# Nanobody edits against a PUM-HD domain-containing protein

The target is a PUM-HD domain-containing protein from Mesangiospermae.

Target sequence: MSEITFYSLVVEKCLNLAKEEDRIKIIKELMNSPQFLQILQDAYGNYVIQSALKLCKGALNAALVEAIKPHVPVLWSHPYGKKVILSSSNLKK

Starting nanobody, numbered sequentially along the chain: QVQLVESGGALVQPGGSLRLSCAASGFTHDGIISRWYRQAPGKEREWVAGMVSGLGVISYEDSVKGRFTISRDDARNTVYLQMNSLKPEDTAVYYCNVLRSSGYWGQGTQVTVSS

Modelled complex:
């Protein structure tokens, strides 16, 4: 299993199974990970991040948007990364 | 004052075992994602294992699956890597990471597997 697959699985499991406090901690740790950009550009990870953007509310959603924003120039030119940008109005502009 | 201290590396014969430790100090305890990496001479650093304590998520790179076990002692803020059935290709400097900042890599601990 690759590291990116590990992180993608972590996000998926925390959206489905974790208590809210644990979900917040896990997603924050992943957003601050050096591998976060790779997750956004992954064939599976991009879908999981799109799900996170739809399911997370309030401060956590805002934090996720802010963590993605610095990567938008790189993501825009990537087929999977572009899907993440297009999935959220706060990321498109 | 953030410190990651890896320890437990040694020279061992093929088939041997080692337990690596990674102690973290000087920062808050929000690192619930624990990871081990290794870097062999002339190669890029590669991910070896990862875990998330609160979700029961544990995963391994394919070449170490079944031989290596990652674990965590939350009270001691320490992550372990139990390495069994060691092979010469496991020779590397091993690094842990319990924070996401790119500036917090320790010096690592050398594992050498040789007859």
């Amino acid at each position: 299993m690759s590291e990116i697959t590990f992180y993608s699985l972590v996000v998926e499991k925390c959206l489905n199974l974790a208590k809210e406090e644990d979900r917040i901690k896990i997603i924050k740790e992943l957003m601050n990970s050096p591998q976060f950009l790779q997750i956004l550009q992954d064939a599976y990870g991009n879908y999981v991040i799109q799900s996170a953007l739809k399911l997370c509310k309030g401060a956590l959603n805002a934090a996720l948007v802010e963590a993605i924003k610095p990567h938008v120039p790189v993501l825009w030119s990537h087929p999977y990364g572009k899907k993440v940008i297009l999935s959220s109005s706060n990321l498109k502009k | 004052q953030v410190q990651l201290v890896e320890s437990g590396g040694a020279l061992v014969q093929p088939g041997g075992s080692l337990r690596l430790s990674c102690a973290a100090s000087g920062f808050t305890h929000d690192g619930i994602i624990s990871r081990w990496y290794r870097q062999a001479p002339g190669k890029e650093r590669e991910w070896v294992a990862g875990m998330v304590s609160g979700l029961g998520v544990i995963s391994y790179e394919d070449s170490v699956k079944g031989r290596f076990t990652i674990s965590r002692d939350d009270a001691r803020n320490t992550v372990y890597l139990q390495m069994n059935s060691l092979k010469p290709e496991d020779t590397a400097v091993y690094y842990c990471n319990v924070l996401r900042s790119s500036g917090y890599w320790g010096q690592g601990t050398q594992v050498t597997v040789s007859s």

Every structure and verdict on binding here comes from computation, not from experiment.

## Around target F6 and Y7

Trial 1 makes the edit R35Y in the nanobody's CDR1, where arginine hydrogen-bonds to target Y7 and packs against it. The edit is predicted to impair binding, so the starting design remains the reference, the best design so far. The variant has no reliable pose. A rigid ring probably cannot reproduce the reach and bonding geometry of arginine.

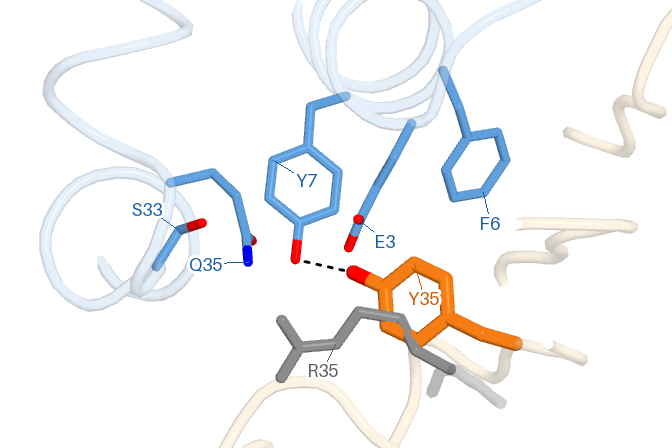
R35Y near target E3, F6 and Y7, with the old side chain gray, the new one orange and target residues blue. Dashes in these pictures mark polar contacts in a single prediction; some don't hold up in repeat predictions, and the text doesn't count them.

Trial 2 pairs R35H, at the same contact with target Y7, with V57I in CDR2, where valine lies against target F6, L9 and K13. The pair scores below the reference and is dropped. No dependable pose emerges, and this trial alone cannot separate the two edits.

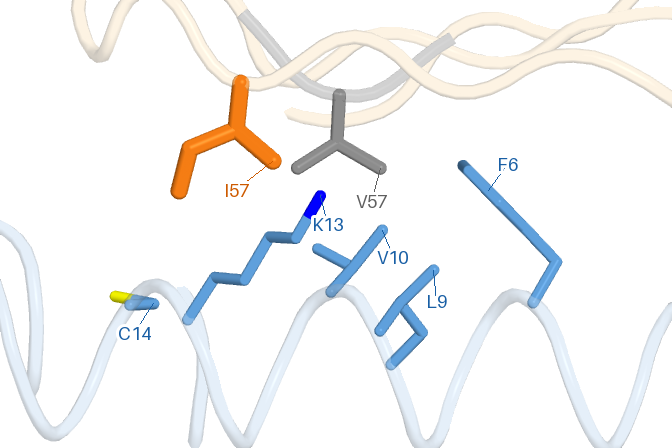
V57I with target F6, L9, V10, K13 and C14.

In trial 3, R35W offers target Y7 an indole in place of its arginine partner. The modelled interface deteriorates, and the edit is discarded. The binder's placement is uncertain, but a large aromatic surface seems not to substitute for a flexible, charged hydrogen-bond donor.

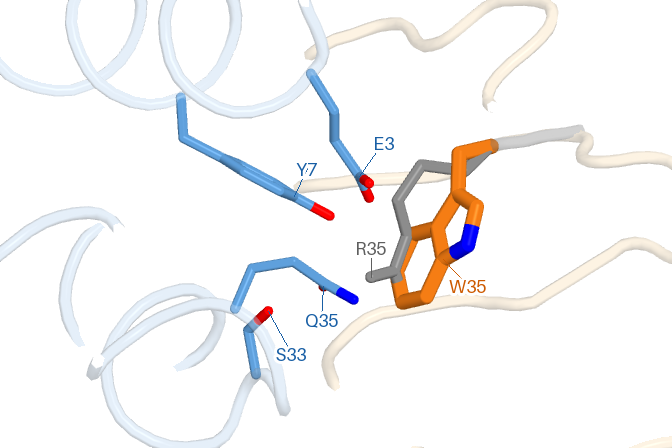
R35W laid onto the reference pose, near target E3 and Y7.

Trial 4 combines I33W in CDR1 with G50N in CDR2. The isoleucine rests on target F6, E29 and L30, while the glycine only grazes F6. The variant underperforms in silico and is set aside, with no settled pose. Both edits add bulk near target F6, so either might cause crowding.

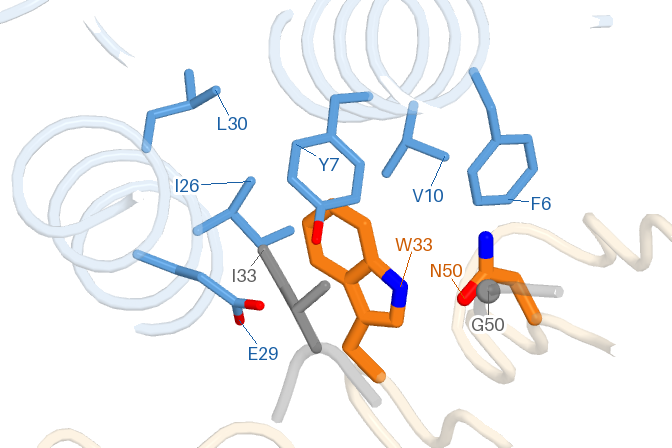
I33W and G50N with target F6, Y7, V10, I26, E29 and L30.

Trial 5 replaces two glycines: G31R in CDR1, which brushes target E29, and G50W, beside target F6. Together they are predicted to be damaging, and neither is kept. The complex is not modelled with confidence. Arginine could in principle pair with the glutamate, but any benefit may be masked by the bulk of tryptophan.

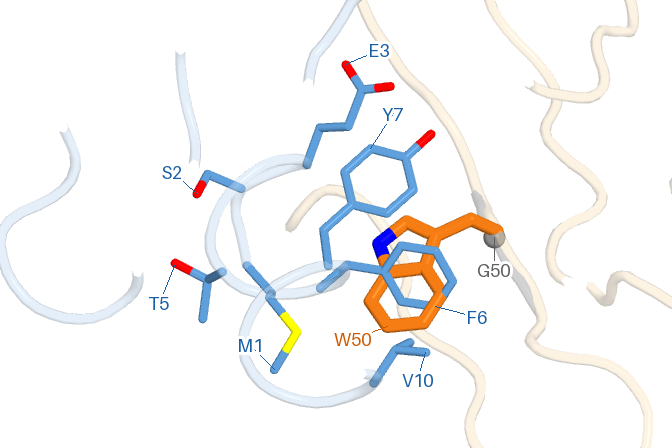
G50W laid onto the reference pose, near target E3, F6 and Y7.

Trial 6 tests R35H alone, again replacing the partner of target Y7. It scores below the reference and is rejected, without a trustworthy pose. This edit could therefore account for trial 2, leaving V57I unjudged. All three ring-bearing replacements fare worse, suggesting that the site depends on arginine's length, flexibility or charge.

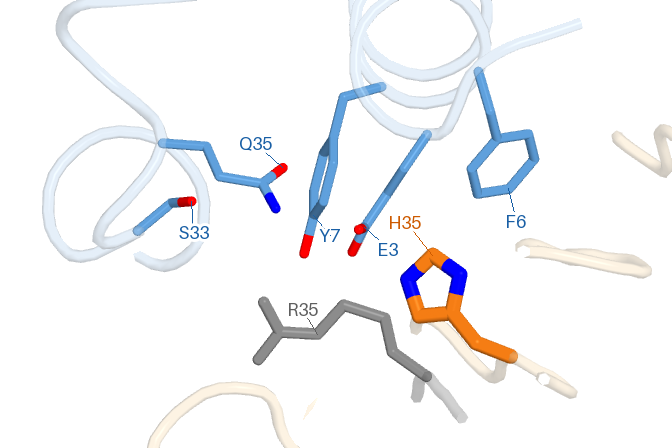
R35H with target E3, F6 and Y7.

## Beside target I26 and E29

Trial 7 introduces I32L in CDR1, where isoleucine packs against target I26. The edit is predicted to be tolerated, with no clear gain, and the reference stands. Leucine keeps I26 and also reaches target D22, while binder R100 comes close to the like-charged target K25. The two isomers appear to serve this hydrophobic contact about equally well.

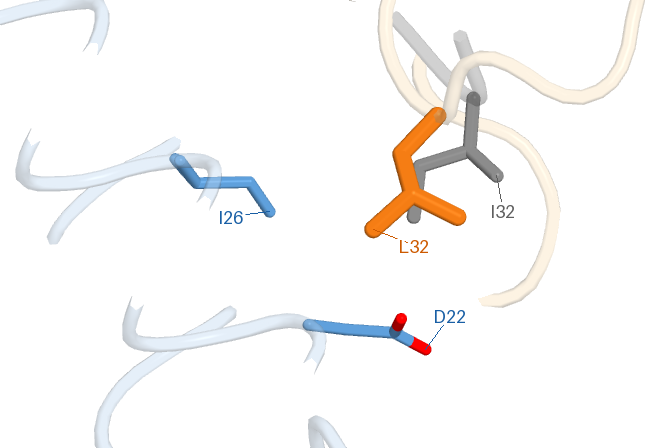
I32L with target D22 and I26, the old binder laid onto the new pose.

In trial 8, L99G removes a CDR3 side chain that has no consistent contact with the target. The modelled interface improves, and this variant becomes the reference. Glycine makes only a glancing contact with target E29, too little to explain the gain. Less bulk or a freer backbone may let the neighbouring loops settle more favorably.

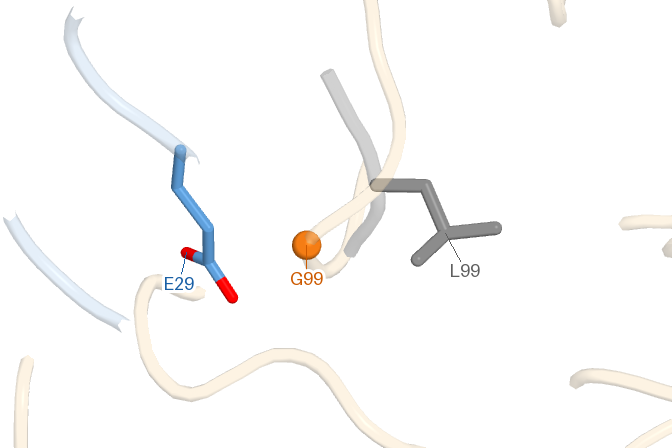
L99G near target E29, the old binder laid onto the new pose.

## CDR1 and CDR2 over target F6

Trial 9 makes S59V in CDR2, where serine sits against target M1 and F6. The variant scores far below the reference and is discarded, with no reliable pose. Although both neighbours are hydrophobic, the site may lack room for a branched side chain, or may need the hydroxyl.

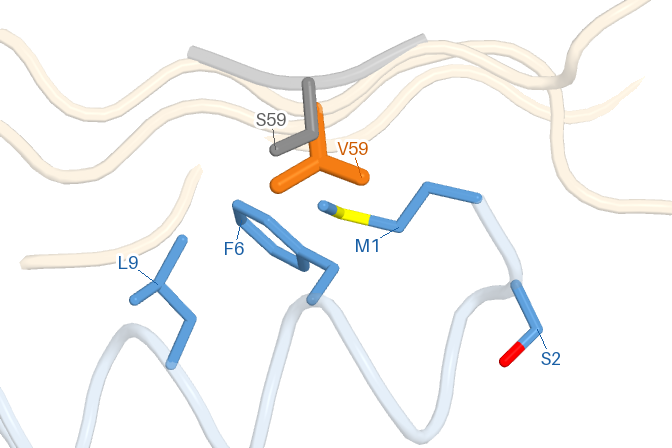
S59V laid onto the reference pose, with target M1, S2, F6 and L9.

Trial 10 joins I33L with the CDR2 edit M51R. In the current reference, I33 packs against target F6, Y7, V10 and E29 and hydrogen-bonds to E29 through its backbone, whereas M51 scarcely meets F6. The pair is predicted to impair binding severely and is not kept. No convincing pose remains. Reshaping a central side chain or adding charge at a hydrophobic position could each be responsible.

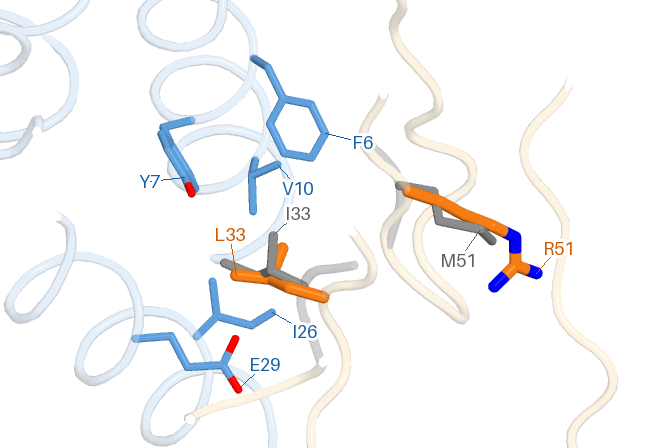
I33L and M51R with target F6, Y7, V10, I26 and E29.

In trial 11, G50D places a carboxylate where glycine lightly touches target F6. The modelled interface deteriorates sharply, so glycine stays. The pose is uncertain, but aspartate plausibly crowds the aromatic ring and brings negative charge near target E3.

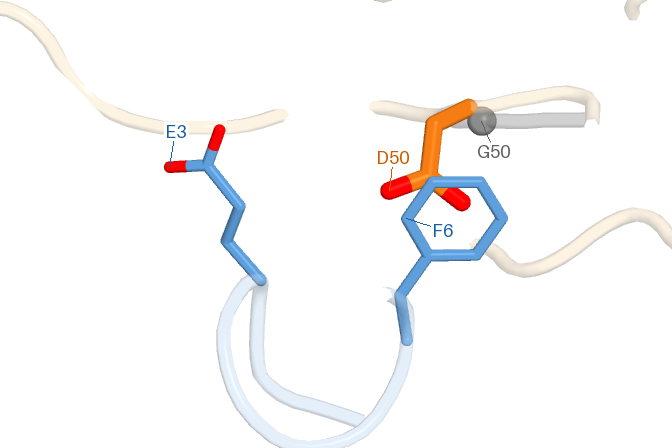
G50D laid onto the reference pose, with target E3 and F6.

## CDR3 and the neighbouring loops

Trial 12 makes S102Y in CDR3, where serine just brushes target N32 and P34. The variant scores about level with the reference and is not adopted. Tyrosine packs against target N32, S33 and P34, at a helix end and the following loop, but this extra contact brings no clear predicted benefit.

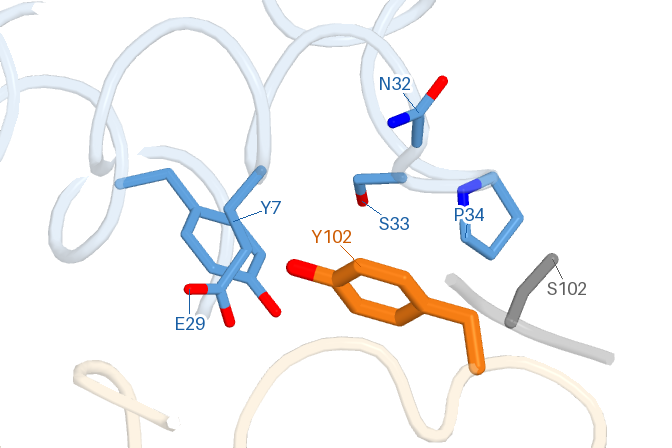
S102Y with target E29, N32, S33 and P34.

Trial 13 introduces R100N in CDR3. This arginine lay against target E29 at the start but has no stable contact in the current reference. The edit is predicted to be advantageous and joins L99G in the new reference. Asparagine touches target N32 lightly, while binder I33 regains target L30 and binder L55 gains target V10. Removing a long cation from the vicinity of target K25 may let the hydrophobic residues seat better.

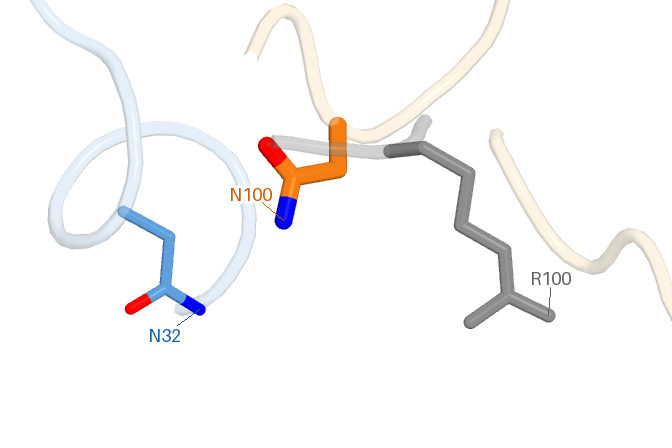
R100N with target N32.

In trial 14, G50S adds a small polar side chain at the glancing contact with target F6. The variant underperforms badly in silico and is rejected, lacking a dependable pose. Since even serine is costly, size or backbone geometry explains this position better than charge alone. The same constraint may have contributed in trials 4 and 5.

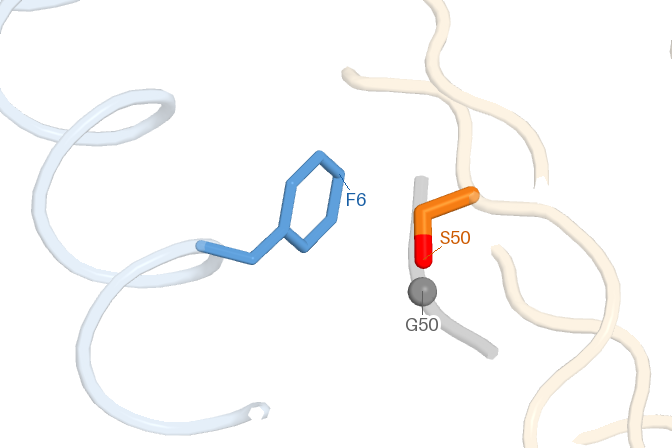
G50S with target F6.

Trial 15 combines I32V and G99E. Binder I32 now packs against target K25 and I26, with a backbone hydrogen bond to target E29, which G99 grazes. The pair is predicted to be highly damaging and is dropped. With no settled pose, the cause is unresolved: valine may lose packing, while glutamate restores bulk and may repel E29.

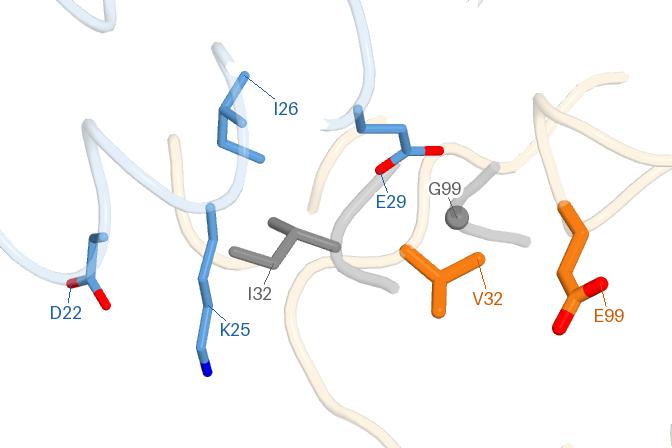
I32V and G99E with target D22, K25, I26 and E29.

Trial 16 pairs G54N in CDR2 with S102Y. The glycine has no persistent target contact, and the serine only skims target P34. The variant outperforms the reference in silico, and both edits are kept. N54 hydrogen-bonds to target D22, while Y102 bonds to the backbone of target E29 and packs against E29, N32, S33 and P34. Binder I33 loses target Y7, and binder L55 loses target V10. The new bonds at the edges may outweigh those losses. Neither edit can take sole credit, because S102Y was tested alone only before R100N was present.

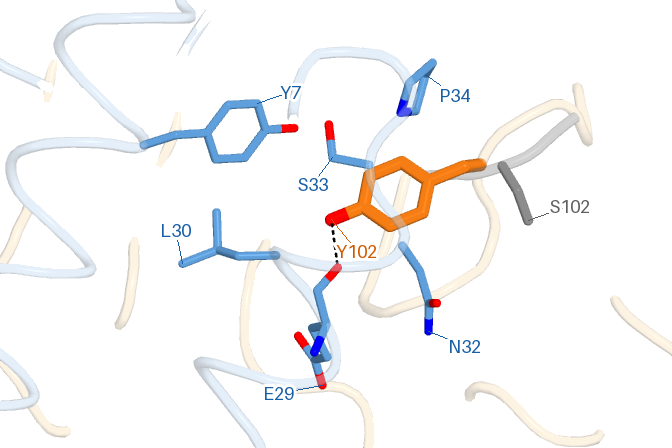
S102Y with target Y7, E29, L30, N32, S33 and P34.

## The assembled interface

The best design carries G54N, L99G, R100N and S102Y. It scores far above the starting nanobody, and its interface is predicted with confidence.

Final sequence: QVQLVESGGALVQPGGSLRLSCAASGFTHDGIISRWYRQAPGKEREWVAGMVSNLGVISYEDSVKGRFTISRDDARNTVYLQMNSLKPEDTAVYYCNVGNSYGYWGQGTQVTVSS

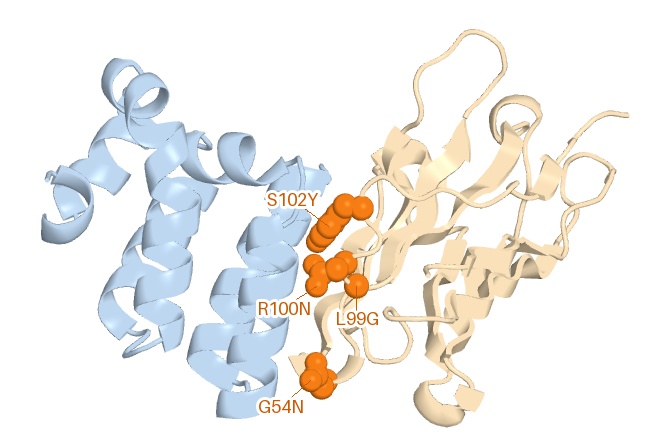
The final complex, with the target pale blue, the binder pale orange and side chains that differ from the start as orange spheres.

The predictions favor a binder that covers the target's helical face with aliphatic side chains. Binder I32 and I33 cover target F6, K25, I26, E29 and L30, and both bond to E29 through their backbones. Binder V52, L55 and V57 extend this cover over target L9, V10, K13, C14 and A18. Leucine is tolerated at binder position 32.

Towards the target's N-terminus, the models favor arginine at binder position 35 for target Y7, serine at 59 and glycine at 50. Framework residues, never edited here, complete this side: binder Y37 bonds to target E3, W47 packs against target S2, E3 and F6, and Y60 and D62 bond to the backbone of target M1.

At the edges, the predictions favor glycine at binder position 99 and neutral hydrogen-bonding side chains: N100 for target N32 and, as a pair, N54 for target D22 with Y102 along target E29 to P34. They disfavor rings at binder position 35, valine at 59 and even a small side chain at 50, and they prefer to do without leucine at 99 and arginine at 100.